Side-chain replacements in a minibinder against a Streptomyces RICIN domain

The target was a RICIN domain-containing protein from Streptomyces. Its site consisted of strands and adjoining loops, with hydrophobic, polar and charged side chains.

Target sequence: MRSSRLGLTAAILLALALGTATPASAAPNDGAITTLRATSYNACLDGNQAGRTYVSDCDRNNSYHRWQWIARGDGFQLRSQGTGRCLADDGSRIVTRTCNTGDLRQIWLANDAEFDEGYVQLLNNATSRYLAYASDIGLTGVTQHESYGWFPEAI

The starting design was a helical minibinder of 93 residues: MLSEEDKKKLRKYLKEFEKAIEENDIWYMIHIYELIGDKFEDNEEIQKILRKIKKKFREIFDDDGDDVYDKFKEAKDEFYEIIEELEEYVDES

Co-folded model of the target and the binder:
């Protein structure tokens, strides 16, 4: 950033906002319905009636691309608007299954981007793995390394 | 010609490729592959080598992904050969 902006009186405006100093989280509010768009591609998390998950070209009118964020402790269930099922890491695959609050494999922690870039990384609470994708193949997976960003974008 | 900064960055990515293979973590390797592809999108020599990696990924994912970790482990030596090709390019640039 150029040093000439540092001389502006924006510091006065920031001081006036001190009562709202909590940084904005990229994670949506409880109950919000968003797509989950991969940061590297125009591809959205998708889940079909058979319980398999994919990434495919984003379409906000496609209910299988819409996920409801349901707060559960420090994390969230992600419930498909198209199927009513919750995103889970079953150990070998990313699936959707019947929502169950006792199933930590359905609980995802939304780690914010380091520089407030507007995306999250989705860490599974049971398996400690991050939700991954390969857009040119259309598949989803998991990695133990902090990686793979997702934009939660409101309908 | 790669800058010294680009060579240093690419060498770091290559170490992460090796880490992904050692950990049997194909999804981390895919992540690093995408980072290299984006960073060096205008470098045709790097892109040619990356297409060899992409071909191996497509072969590994060709049957619904049930055996993907076993197939990745079985392809370890092939991936190391491609990584060496990229290392040679970096050293010669």
């Amino acid at each position: 950033m150029r040093s000439s902006r540092l001389g502006l009186t924006a510091a006065i405006l920031l001081a006036l906002a001190l009562g709202t100093a909590t940084p904005a989280s990229a994670a949506p509010n409880d109950g919000a319905i968003t797509t989950l768009r991969a940061t590297s591609y125009n591809a959205c998390l998708d889940g079909n009636q058979a319980g398999r998950t994919y990434v495919s070209d984003c379409d906000r009118n496609n209910s299988y691309h819409r996920w409801q964020w349901i707060a559960r402790g420090d994390g969230f269930q992600l419930r498909s608007q198209g199927t009513g099922r919750c995103l889970a890491d079953d150990g070998s695959r990313i699936v959707t299954r019947t929502c169950n609050t006792g199933d930590l494999r359905q609980i995802w922690l939304a780690n914010d981007a380091e520089f407030d870039e507007g995306y999250v990384q989705l860490l599974n609470n049971a398996t400690s793995r991050y939700l991954a994708y390969a857009s040119d193949i259309g598949l989803t997976g998991v990695t133990q390394h902090e990686s793979y960003g997702w934009f939660p974008e409101a309908i | 010609m790669l800058s010294e900064e680009d060579k240093k960055k690419l060498r770091k990515y290559l170490k992460e490729f090796e880490k992904a293979i050692e950990e049997n973590d194909i999804w981390y390797m895919i992540h690093i592959y995408e980072l290299i592809g984006d960073k060096f999108e205008d470098n045709e020599e790097i892109q040619k080598i990356l297409r060899k990696i992409k071909k191996k990924f497509r072969e590994i994912f060709d049957d619904d992904g049930d055996d993907v970790y076993d197939k990745f482990k079985e392809a370890k030596d092939e991936f190391y050969e491609i990584i060496e090709e990229l290392e040679e390019y970096v050293d010669e640039s």

All structures and binding outcomes here were computed, not measured. Each trial made two replacements in the template, the best design so far, and was compared with it, so no replacement was tested alone.

Trial 1. H31→Y with Q47→K probably left the modelled binder holding the target more tightly. In helix 2, Y31 lay against target S147 and Y148 and kept the backbone hydrogen bond to Y148, just as histidine had, while binder Y28 gained contact with target S147. Position 47 made no lasting contact in either form. Snugger aromatic packing may explain the gain, and both replacements entered the template.

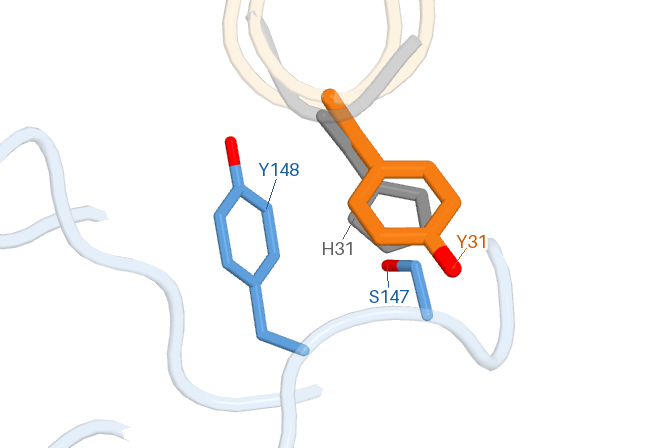
H31→Y beside target S147 and Y148, with the old side chain gray, the new one orange and target residues blue. These views use one predicted model apiece and draw its polar contacts as dashes; the text follows the consensus of the predictions, so the two can differ.

Trial 2. Y28→Q with K54→H had essentially no effect on predicted binding. Q28 stayed against target H145 and exchanged packing with target S147 for a hydrogen bond. In helix 3, H54 hydrogen-bonded to target D136, which lysine had only grazed, but binder E23 lost its bond to target Q144. These changes may have cancelled out, and the template was retained.

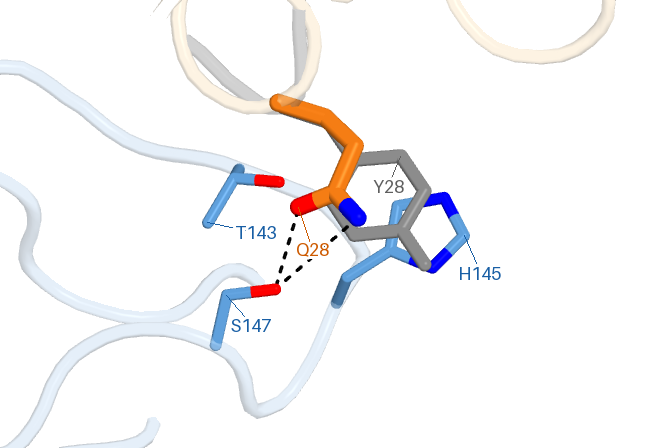
Y28→Q with target T143, H145 and S147.

Trial 3. E34→L with D64→S was computed to be unfavorable for binding. Leucine preserved helix 2's contact with target Y41 but could not supply glutamate's hydrogen bond. In a binder loop, S64 lost a backbone hydrogen bond to target R52 and merely brushed target R93. Removing an acid near two arginines may have contributed.

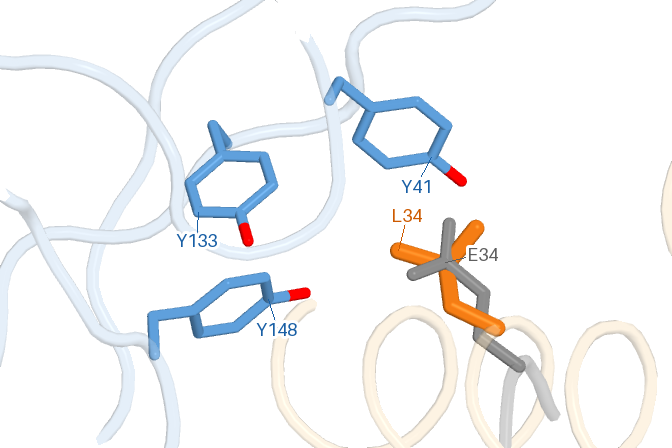
E34→L with target Y41, Y133 and Y148.

Trial 4. The D25→E and F61→V replacements greatly reduced predicted affinity. Loop residue E25 kept the hydrogen bonds to target T143 and the Q144 backbone, but leaned on target Q144 and H145 instead of T143, and binder E23 lost its bond to Q144. In helix 3, V61 reached target L139 but no longer I137. Crowding by the longer acid and reduced hydrophobic cover were both plausible causes.

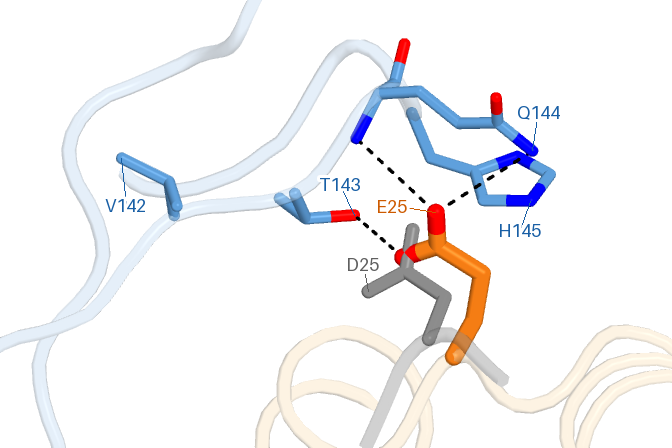
D25→E with target V142, T143, Q144 and H145.

Trial 5. The variant carrying E23→N and R58→E was predicted to bind far worse. From helix 1, E23 had hydrogen-bonded to target Q144 and H145, whereas the shorter, neutral asparagine held neither. Binder position 58 had no stable contact before or after, which pointed to the lost bonds, although its charge reversal could also have mattered.

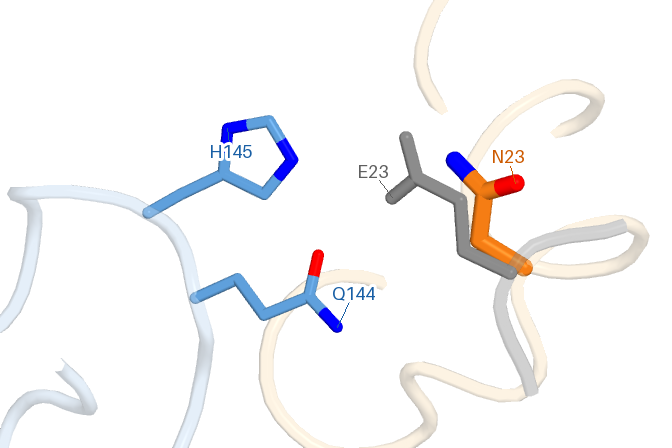
E23→N with target Q144 and H145.

Trial 6. K19→A with D25→N probably left the modelled binder attached far less tightly. Binder K19 had only skimmed target H145, whereas D25 had hydrogen-bonded to target T143 and the Q144 backbone. The variant could not be placed reliably on the target, so a need for aspartate's charged acceptor group remained a conjecture.

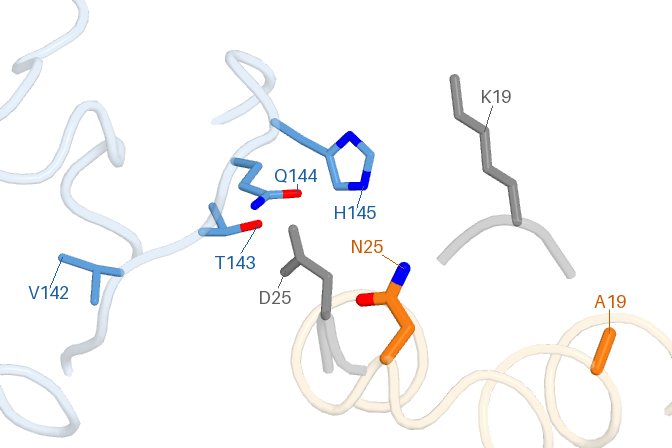
D25→N and K19→A with target V142, T143, Q144 and H145.

Trial 7. E23→D with R58→Y made little difference to predicted binding. D23 retained the hydrogen bond to target H145 and rested against Q144, while Y58 gained contact with target I137. A shorter acid apparently sufficed, unless the tyrosine compensated for it. Neither replacement was carried forward.

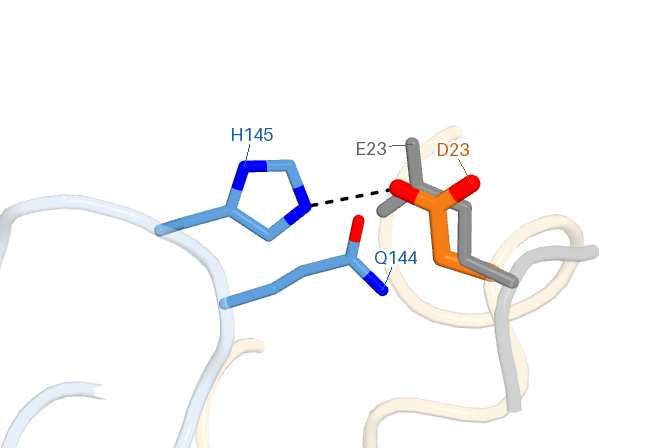
E23→D with target Q144 and H145.

Trial 8. E23→R with G65→V was strongly unfavorable for modelled binding. Arginine lost both hydrogen bonds to target Q144 and H145, although loop residue V65 made fuller contact with target R93 than glycine had. The result fitted a preference for an acid at binder position 23, but valine might also have strained the loop.

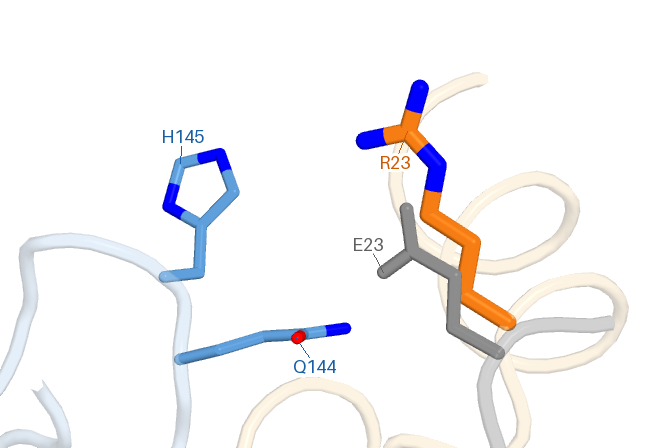
E23→R with target Q144 and H145.

Trial 9. The E34→D and F61→L replacements were roughly neutral for predicted affinity. D34 lost contact with target Y41 and sat near the like charge of target D136, and L61 only grazed target I137 and L139. New packing by binder K19, K54 and R58, against target H145, D136 and I137 respectively, may have offset these losses. The bond to target Y41 thus seemed dispensable, and the template stood.

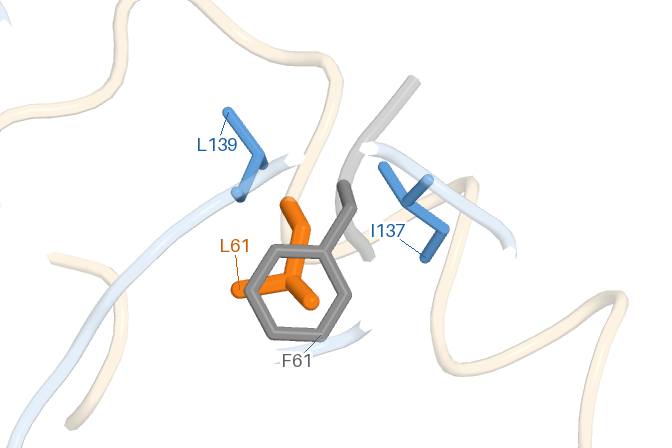
F61→L with target I137 and L139.

Trial 10. The variant with Y28→T and Y31→D was predicted to bind much worse. The two rings had covered target H145, S147 and Y148, whereas T28 and D31 offered hydrogen bonds to H145 and Y148 respectively. The binder shifted, its E23 losing the bonds to target Q144 and H145 and its D25 the bond to target T143. The rings may therefore have helped hold the neighboring polar contacts in register.

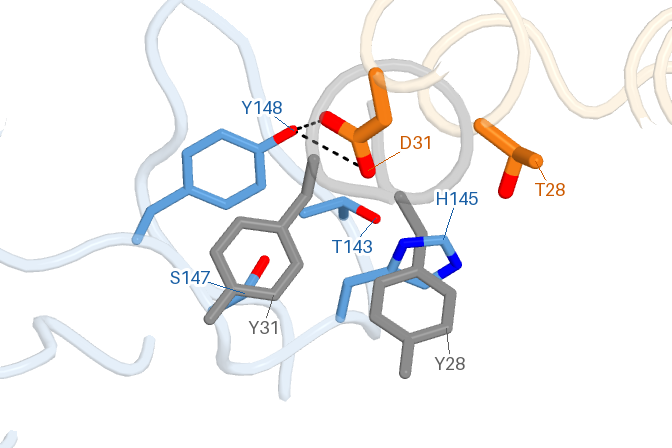
Y31→D and Y28→T with target T143, H145, S147 and Y148.

Trial 11. W27→F with K54→R probably tightened binding in the model. The smaller helix 2 ring gave up target L139 and V142 but remained on target A132, Y133, A134, T140 and G141. R54 formed a salt bridge with target D136, which the template's lysine had scarcely reached. The bridge offered a plausible explanation, though a better ring fit was also possible. Both replacements joined the template.

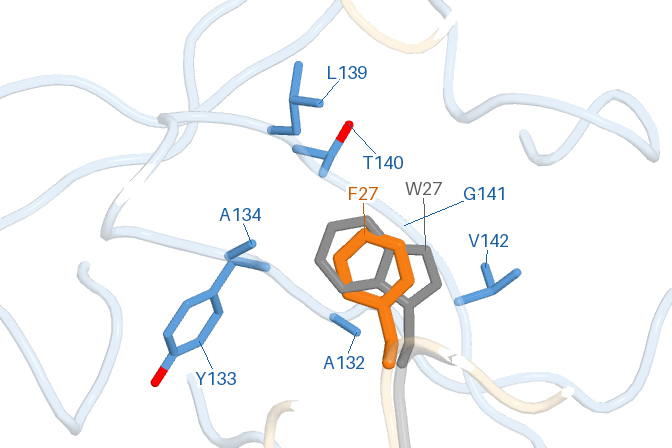
W27→F with target A132 to A134 and L139 to V142.

Trial 12. Y28→W with Y31→I sharply weakened predicted binding. W28 touched and hydrogen-bonded to target H145, and I31 met target Y148, but neither reached target S147, and the backbone bond to Y148 disappeared. Binder E23 and E34 also lost their bonds to target H145 and Y41 respectively. Hydrophobic bulk seemed a poor substitute for the shape of the paired tyrosines.

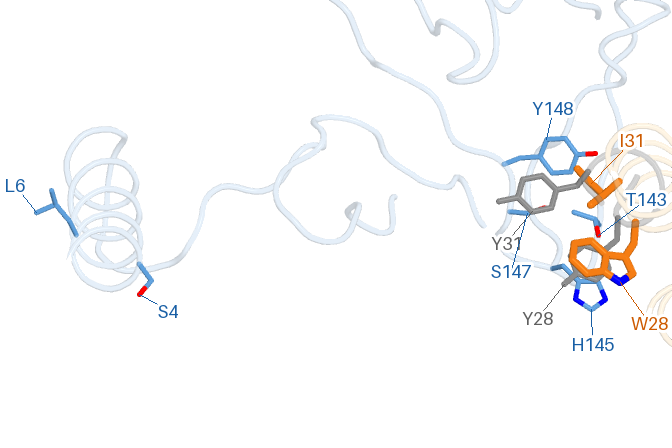
Y28→W and Y31→I with target residues including H145, S147 and Y148.

Trial 13. E23→L with D38→E was unfavorable for computed binding. Nonpolar leucine could not keep the hydrogen bond to target H145, and position 38 in helix 2 had no persistent contact either way. Binder Y28 also lost contact with target S147, and E34 its bond to target Y41. Removal of the acid at position 23 was again a likely contributor.

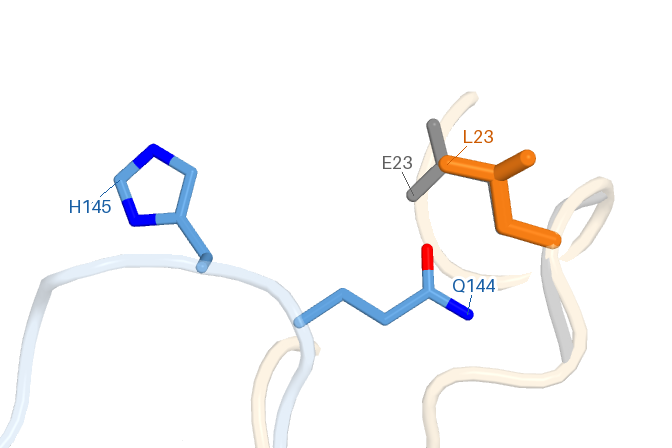
E23→L with target Q144 and H145.

Trial 14. The I30→V and V68→M replacements enhanced predicted affinity. In helix 2, I30 had lightly touched target Y133, A134 and Y148. The smaller valine settled against A134, as did binder F61. Position 68 in helix 4 made no lasting target contact in either form. Closer seating on the strand may have helped, although an indirect effect of methionine could not be excluded. Both were carried forward.

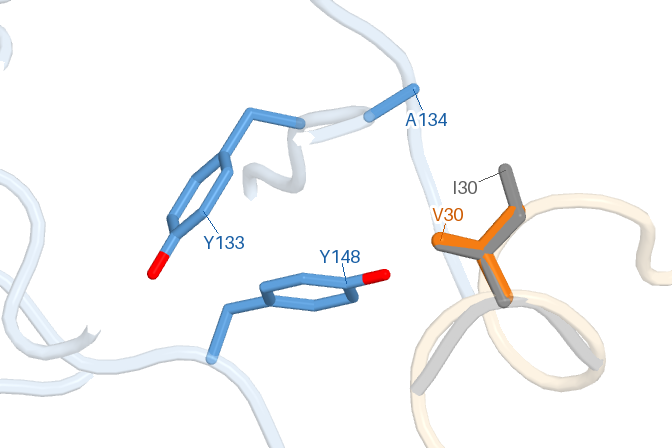
I30→V with target Y133, A134 and Y148.

Trial 15. The variant bearing F27→Y and F61→H was expected to bind worse. Y27 kept the ring's contacts and added a hydrogen bond to the target T140 backbone, while H61 retained target I137 and L139 but lost A134. The cost of burying more polar groups on this largely hydrophobic patch may have outweighed the added bonding.

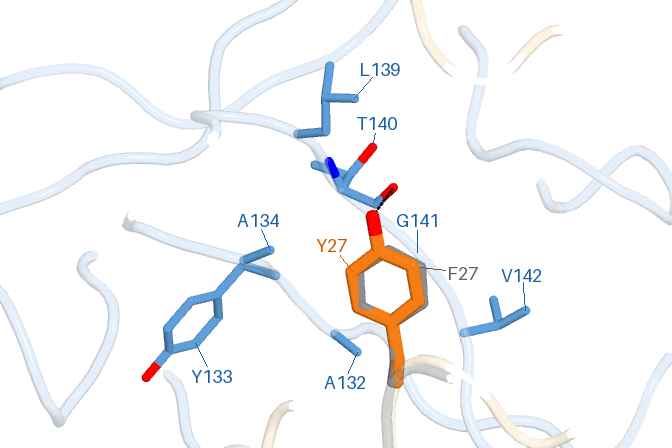
F27→Y with target A132 to A134 and L139 to V142.

The best design came from trial 14 and was predicted to bind far better than the start, with a confidently modelled interface. It combined W27→F, I30→V, H31→Y, Q47→K, K54→R and V68→M.

Final sequence: MLSEEDKKKLRKYLKEFEKAIEENDIFYMVYIYELIGDKFEDNEEIKKILRKIRKKFREIFDDDGDDMYDKFKEAKDEFYEIIEELEEYVDES

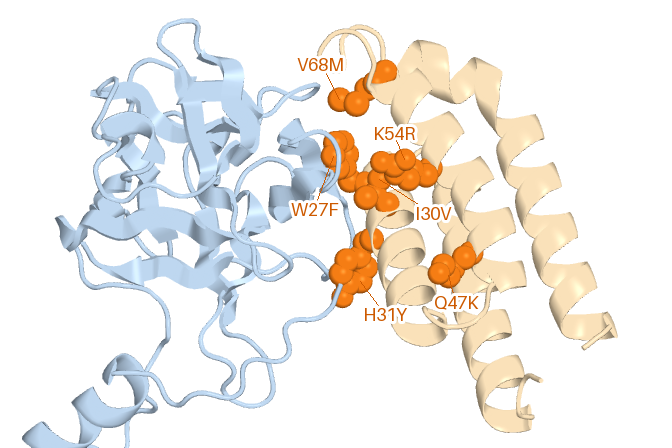
The final complex, with the target pale blue, the binder pale orange and side chains differing from the start as orange spheres.

The predictions favored a nonpolar center, with binder F27, V30 and F61 gathered around target A134, and beside it binder Y28 and Y31 against target H145, S147 and Y148. Around these, they favored acids at binder positions 23 and 25 to hydrogen-bond with target T143 to H145, and R54 opposite target D136. The best model also kept binder D64 and D66 facing target R52 and R93. Subject to the pairing of replacements, the predictions argued against removing the acid at binder position 23 or 64, altering D25, exchanging both tyrosines, shrinking F61 to valine, or making the rings at 27 and 61 more polar together.